Engineer: The target is an HTH araC/xylS-type domain-containing protein from Legionellaceae, or possibly one domain of it.

Target sequence: MFHDQKLTIYKEIIQYLLDSTNFSLQRIANLANLSVAHLQLIHHFDRLPKESKVELNLLKLFTMVIDVEHKGKWKVGLLLK

Starting minibinder, 72 residues: SEEEELEEEMEIAKEMEKVIILLEKYIEKLEEEMEKEELSEEERREIRRLIRIRKNALSHARDFVEAVRRRL

Predicted complex (target, then binder):
Amino acid sequence: MFHDQKLTIYKEIIQYLLDSTNFSLQRIANLANLSVAHLQLIHHFDRLPKESKVELNLLKLFTMVIDVEHKGKWKVGLLLK
Amino acid sequence: SEEEELEEEMEIAKEMEKVIILLEKYIEKLEEEMEKEELSEEERREIRRLIRIRKNALSHARDFVEAVRRRL
């Protein structure tokens, strides 16, 4: 329904997690309680998985990671000296 | 069903609203860090990159939430 808009957001989220943490795609999948295949569909193949839990879990993980970074040092991404 | 799909889109939109709030706060923090004169060129480049990525995501998230709201 809002396929292109949501897909763009989720690709940015996956890219953010890869860039701002030291997480592999496998680690991200584990933390979101998803499979690597779910993330690969979005990240590499530009397709939205049919299960809505994929979208919700990814958004919840992103919210948690941002919240942790906002409240304190997470990792390298903020480059505080 | 069509009703279940709309309910799922509304649930996703609620989570997206949380993302919007946090992205706004995080972008503000990064912009404050950019104003510090102690930053190396490497640090400035990384902060600028992070701001760009987050602003792009913010724009799309706002568009999605607005589109869902118009359907209600």
């Amino acid at each position: 329904m809002f396929h292109d808009q949501k897909l763009t957001i989720y690709k940015e989220i996956i890219q953010y997690l890869l860039d701002s943490t030291n997480f592999s795609l496998q680690r991200i999948a584990n933390l979101a309680n998803l499979s690597v295949a779910h993330l690969q569909l979005i990240h590499h193949f530009d397709r939205l998985p049919k299960e809505s839990k994929v979208e919700l879990n990814l958004l919840k993980l992103f919210t948690m990671v941002i919240d942790v970074e906002h409240k304190g040092k997470w990792k390298v991404g903020l480059l505080l000296k | 069903s069509e009703e279940e799909e709309l309910e799922e889109e509304m649930e996703i939109a609620k989570e997206m609203e949380k993302v919007i709030i946090l992205l706004e706060k995080y972008i503000e923090k990064l912009e404050e860090e950019m104003e510090k004169e102690e930053l190396s060129e490497e640090e400035r480049r990384e902060i600028r990159r992070l701001i760009r990525i987050r602003k792009n995501a913010l724009s799309h998230a706002r568009d999605f939430v607005e589109a869902v709201r118009r359907r209600l």

Where is the site?

Analyst: The binder's two helices lie against a mostly helical surface, including target F2, I9, E12 and Y16 on one stretch and L56, L59, F62 and I66 on another. All structures and outcomes here are computed predictions, untested by experiment.

Engineer: Take E9->F + R71->P. In binder helix 1, E9 forms a salt bridge with target K6; in helix 2, R71 rests against target F2.

Analyst: The predicted effect is negative, and no reliable pose emerges. Losing the bridge or putting proline in a helix could be responsible.

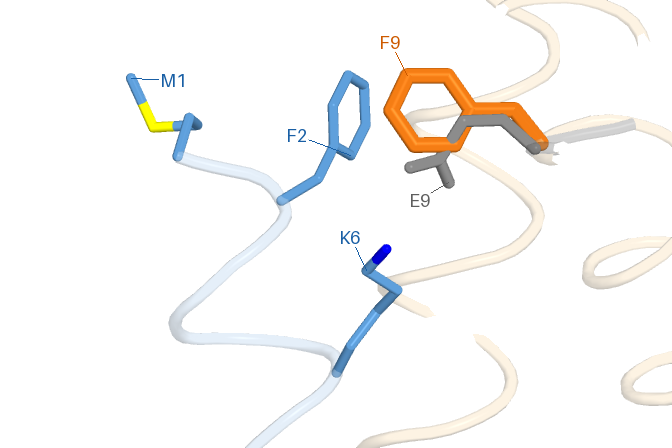
E9->F beside target M1, F2 and K6, with the old side chain gray, the new one orange and target residues blue. These views use one predicted model apiece and draw its polar contacts as dashes; only those that persist from model to model count as bonds in the text.

Engineer: What about K25->S + R49->G? The originals graze target H70 and D19, respectively.

Analyst: The predicted effect is neutral, so the starting design stays. S25 hydrogen-bonds to target H70 and G49 has no lasting contact, suggesting these peripheral positions matter little.

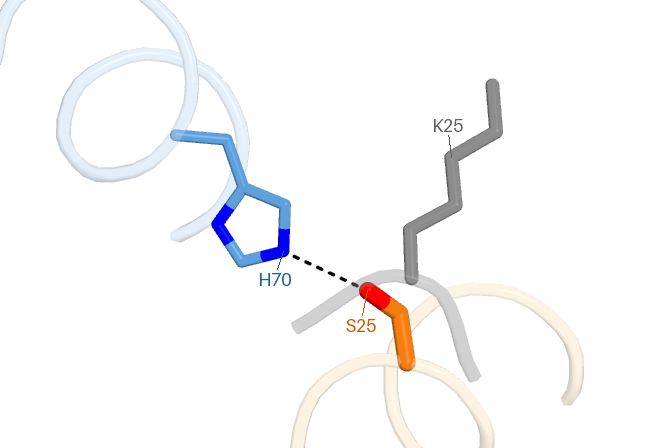
K25->S beside target H70.

Engineer: And E11->V + E15->V? In helix 1, E11 touches target L56, and E15 touches target L59 and K60.

Analyst: That is computed to be unfavorable, with an uncertain pose. Valine may be too short here, and it suits helices poorly.

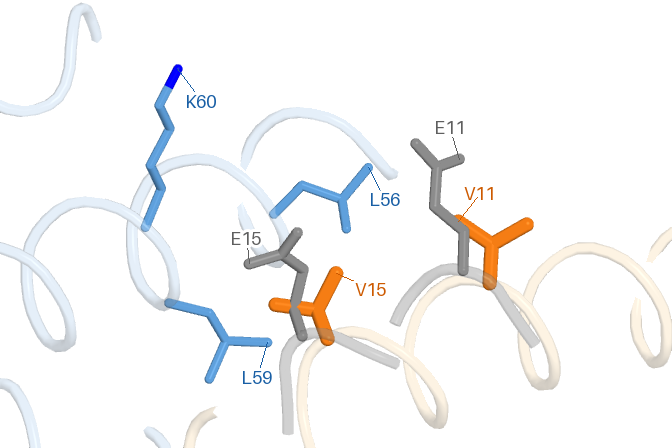
E11->V + E15->V near target L56, L59 and K60.

Engineer: How does K25->Q + L30->Y fare? K25 brushes target H70, while L30 has no steady partner.

Analyst: The prediction is essentially unchanged, and neither is kept. Q25 lets go and Y30 only grazes target E69, probably adding little buried surface.

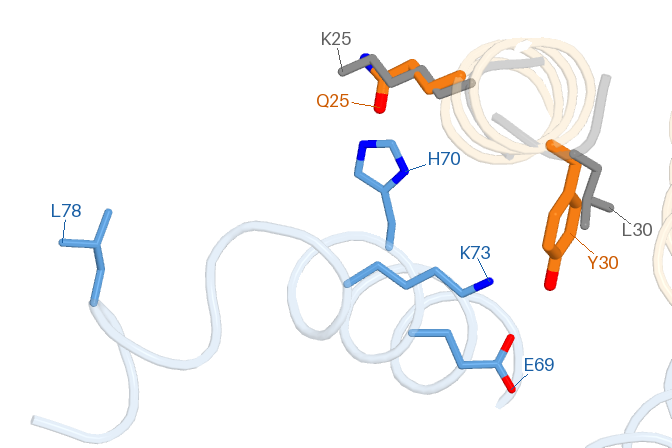
K25->Q + L30->Y near target E69, H70, K73 and L78.

Engineer: Consider L22->I + A61->L. L22 lies against target T63 and I66; A61, in helix 2, scarcely reaches target I9.

Analyst: The predicted effect is strongly positive, making this the best design so far. I22 keeps the same partners, L61 settles against target I9, and binder H60 gains a hydrogen bond to target E12. Leucine plausibly fills a hydrophobic gap, though neither replacement is tested alone.

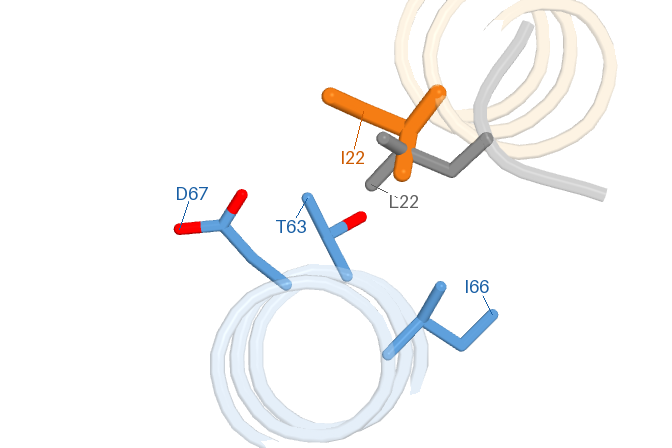
L22->I beside target T63, I66 and D67.

Engineer: From there, what about E9->F + E15->M? E9 touches target F2 and bridges to K6; E15 spans target L56, L59 and K60.

Analyst: This pair is computed to be highly unfavorable. The pose shifts: F9 keeps its neighbors without the salt bridge, and M15 retains only target L59. The glutamates may help align helix 1.

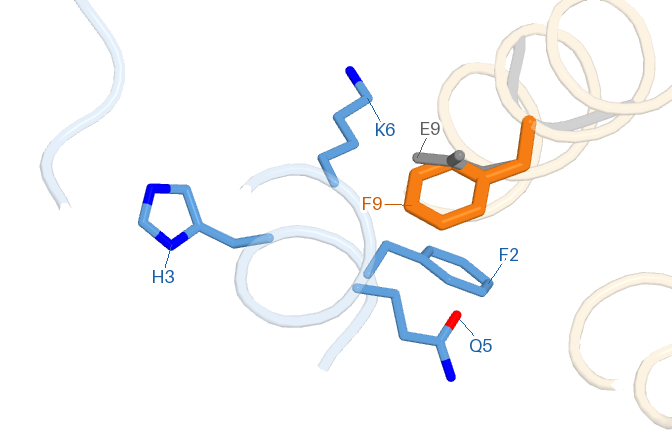
E9->F near target F2, H3, Q5 and K6, with the old binder overlaid on the new pose.

Engineer: And E11->W + D63->N? E11 leans on target L56, and D63 skims target Q5.

Analyst: Here the predicted effect is negative. N63 still skims its neighbor, but W11 finds no stable contact, so the bulky ring may fit poorly.

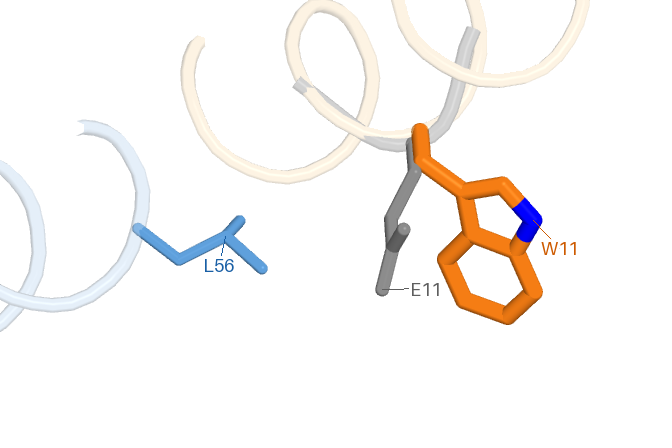
E11->W beside target L56.

Engineer: Take E9->V + R49->F. E9 has its bridge to target K6, while R49 just reaches target S20.

Analyst: The design is computed to be unfavorable. F49 meets target D19, but V9 keeps only target F2. The missing charge pair is again a likely cost.

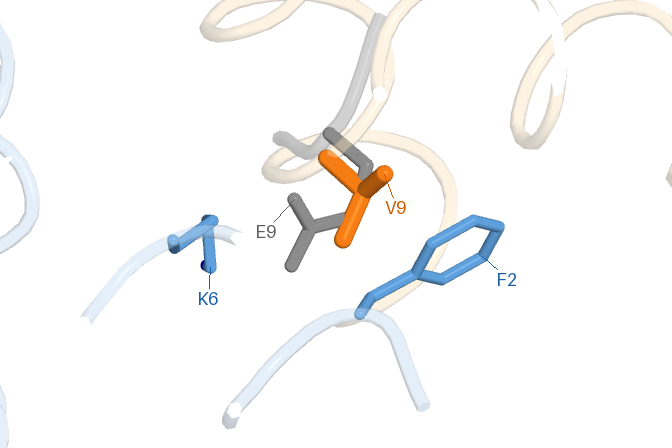
E9->V beside target F2 and K6.

Engineer: What happens with E15->K + E43->D? E15 covers target L56, L59 and K60; E43 grazes target L80.

Analyst: A large negative effect is predicted. K15 loses target L56, and D43 has no steady contact. Placing a positive charge beside target K60 probably hurts.

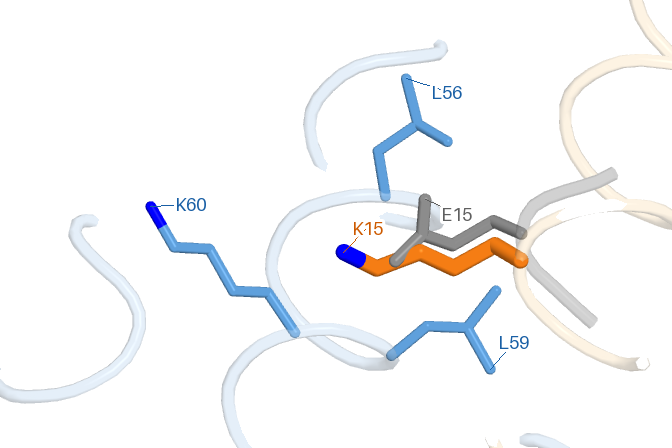
E15->K beside target L56, L59 and K60.

Engineer: And E15->A + N56->E? E15 has those same partners, and N56 in helix 2 hydrogen-bonds to target E12.

Analyst: Together they are computed to be unfavorable. A15 hardly reaches target L56 and L59, while E56 sits near the like-charged target E12. Lost packing and repulsion could both contribute.

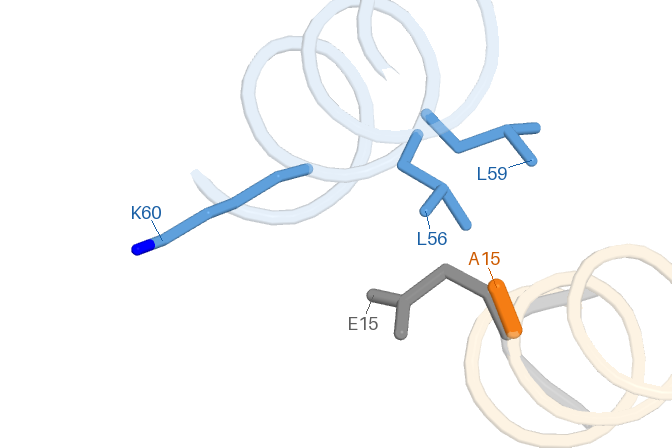
E15->A beside target L56, L59 and K60.

Engineer: Consider E8->L + H60->T. E8 has no steady contact; H60 lies across target T8, I9 and E12, hydrogen-bonding to the last.

Analyst: The predicted effect is strongly negative. L8 reaches target S52, but T60 keeps only target I9. Threonine seems too short to match histidine's packing and hydrogen bond.

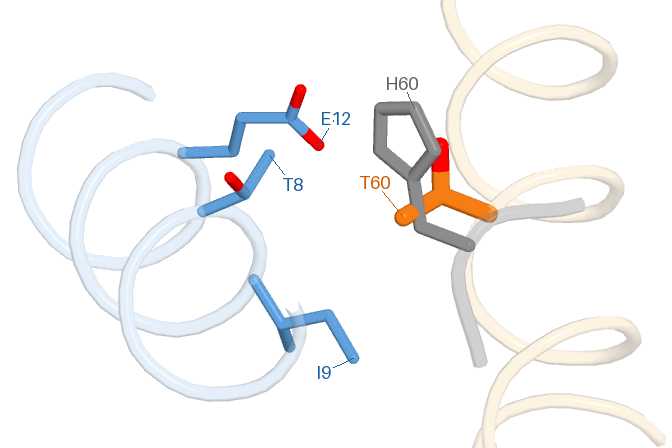
H60->T beside target T8, I9 and E12.

Engineer: What about L23->W + A57->I? L23 in helix 1 touches target F62 and I66; A57 in helix 2 brushes target E12.

Analyst: This is computed to be favorable and becomes the best design so far. W23 keeps both partners, I57 rests against target E12, and both reach target Y16. Larger nonpolar side chains likely cover this aromatic patch better, though their contributions cannot be separated.

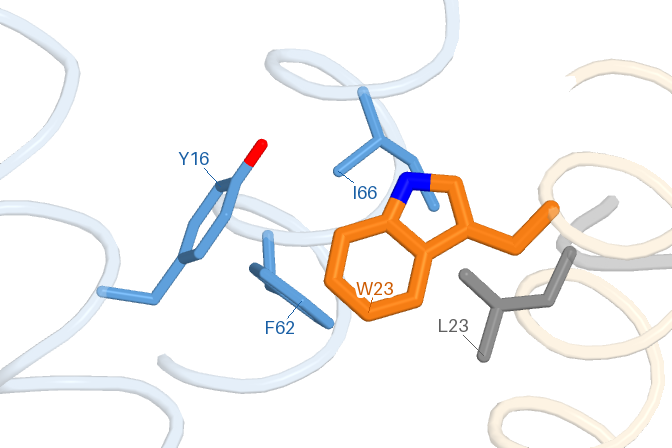
L23->W beside target Y16, F62 and I66.

Engineer: Building on that, how about K29->Q + L58->A? Neither original holds a target contact.

Analyst: Its predicted effect is negative. Q29 hydrogen-bonds to target H70, but binder E15 loses a hydrogen bond to target T63. A58 stays off the target; the leucine may support the binder's own fold.

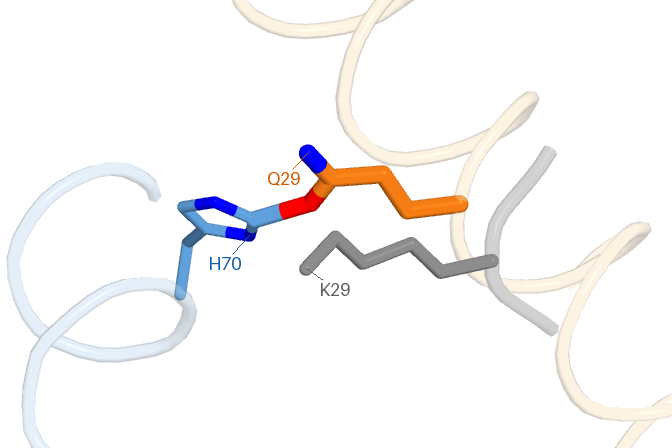
K29->Q beside target H70.

Engineer: And E46->V + I57->R? E46 has no steady partner, while I57 touches target E12 and Y16.

Analyst: That design is computed to be very unfavorable. V46 remains unengaged, the pose shifts, and R57 forms a salt bridge with target E12 but leaves Y16. The bridge apparently cannot replace nonpolar packing.

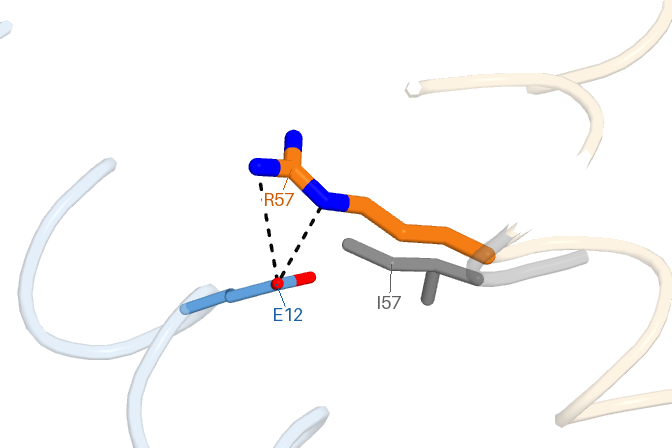
I57->R beside target E12, with the old binder overlaid on the new pose.

Engineer: Take I12->N + K29->Q. I12 sits against target E55 and L59; K29 has no lasting contact.

Analyst: The predicted effect is neutral, so neither carries forward. Q29 grazes target H70. N12 keeps target L59 and hydrogen-bonds to E55, perhaps offsetting its smaller nonpolar surface.

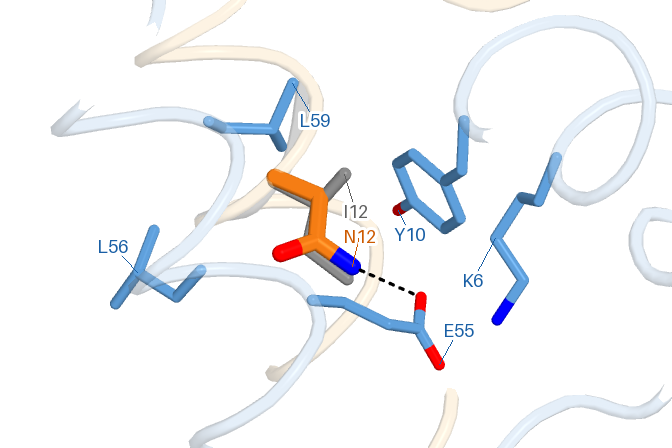
I12->N near target K6, Y10, E55, L56 and L59.

Engineer: How does N56->M + A67->I fare? N56 hydrogen-bonds to target E12, and A67 touches target F2.

Analyst: The predicted effect is sharply negative. Both keep their neighbors, but the hydrogen bond disappears and binder E9 loses packing against target F2 and K6. The missing bond or crowding by isoleucine could explain it.

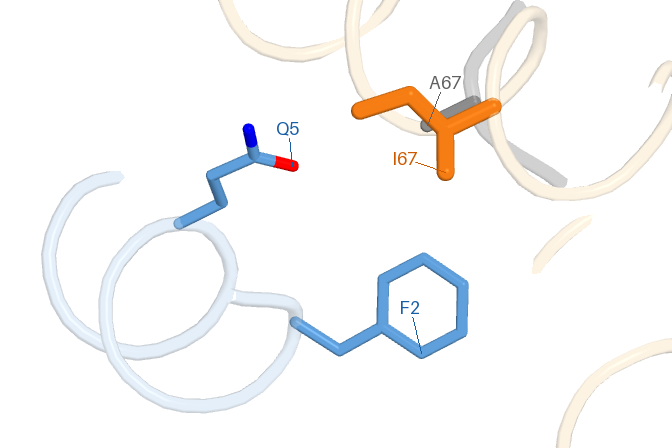
A67->I beside target F2 and Q5.

Engineer: And L50->I + F64->W? L50 has no steady partner; F64 nestles against target F2, K6 and I9.

Analyst: The pair is computed to be unfavorable. I50 stays unengaged and W64 adds target Q5, but binder E9 loses packing against target F2 and K6. The larger ring may displace its neighbors.

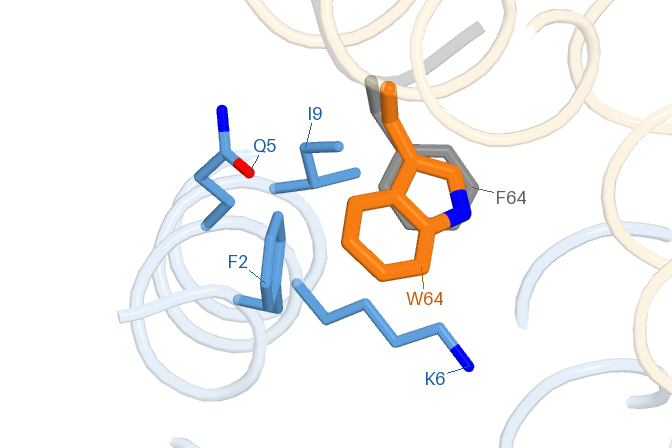
F64->W beside target F2, Q5, K6 and I9.

Engineer: Which design is best overall?

Analyst: The one carrying L22->I + L23->W + A57->I + A61->L. It is computed to be far more favorable than the start, with a confidently predicted interface.

Its sequence: SEEEELEEEMEIAKEMEKVIIIWEKYIEKLEEEMEKEELSEEERREIRRLIRIRKNILSHLRDFVEAVRRRL

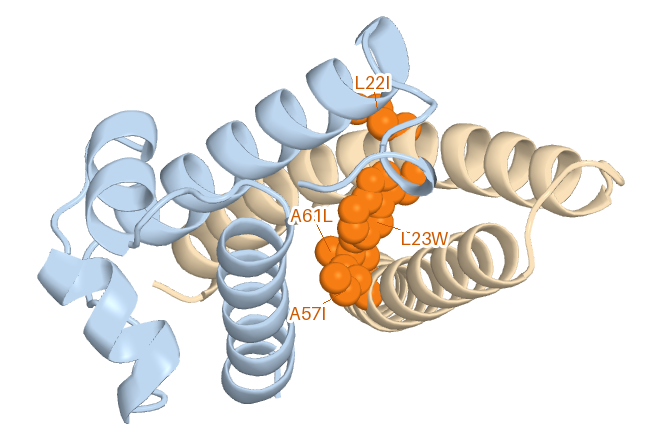
The final complex, with the target pale blue, the binder pale orange and the replaced side chains as orange spheres.

Engineer: What does this target want from a binder?

Analyst: The predictions favor a well-filled nonpolar center: binder W23 and I57 around target Y16, L61 on target I9, and I22 with W23 on target I66. Around it, they favor keeping binder E9 paired with target K6, E15 stretched across target L56, L59 and K60, and N56 and H60 hydrogen-bonded to target E12. Near target F2, binder F64 and a small A67 appear sufficient.

They disfavor stripping those polar contacts, placing like charges beside target E12 or K60, putting arginine at binder position 57, and adding bulk near target F2. Since the replacements come in pairs, each preference remains an inference.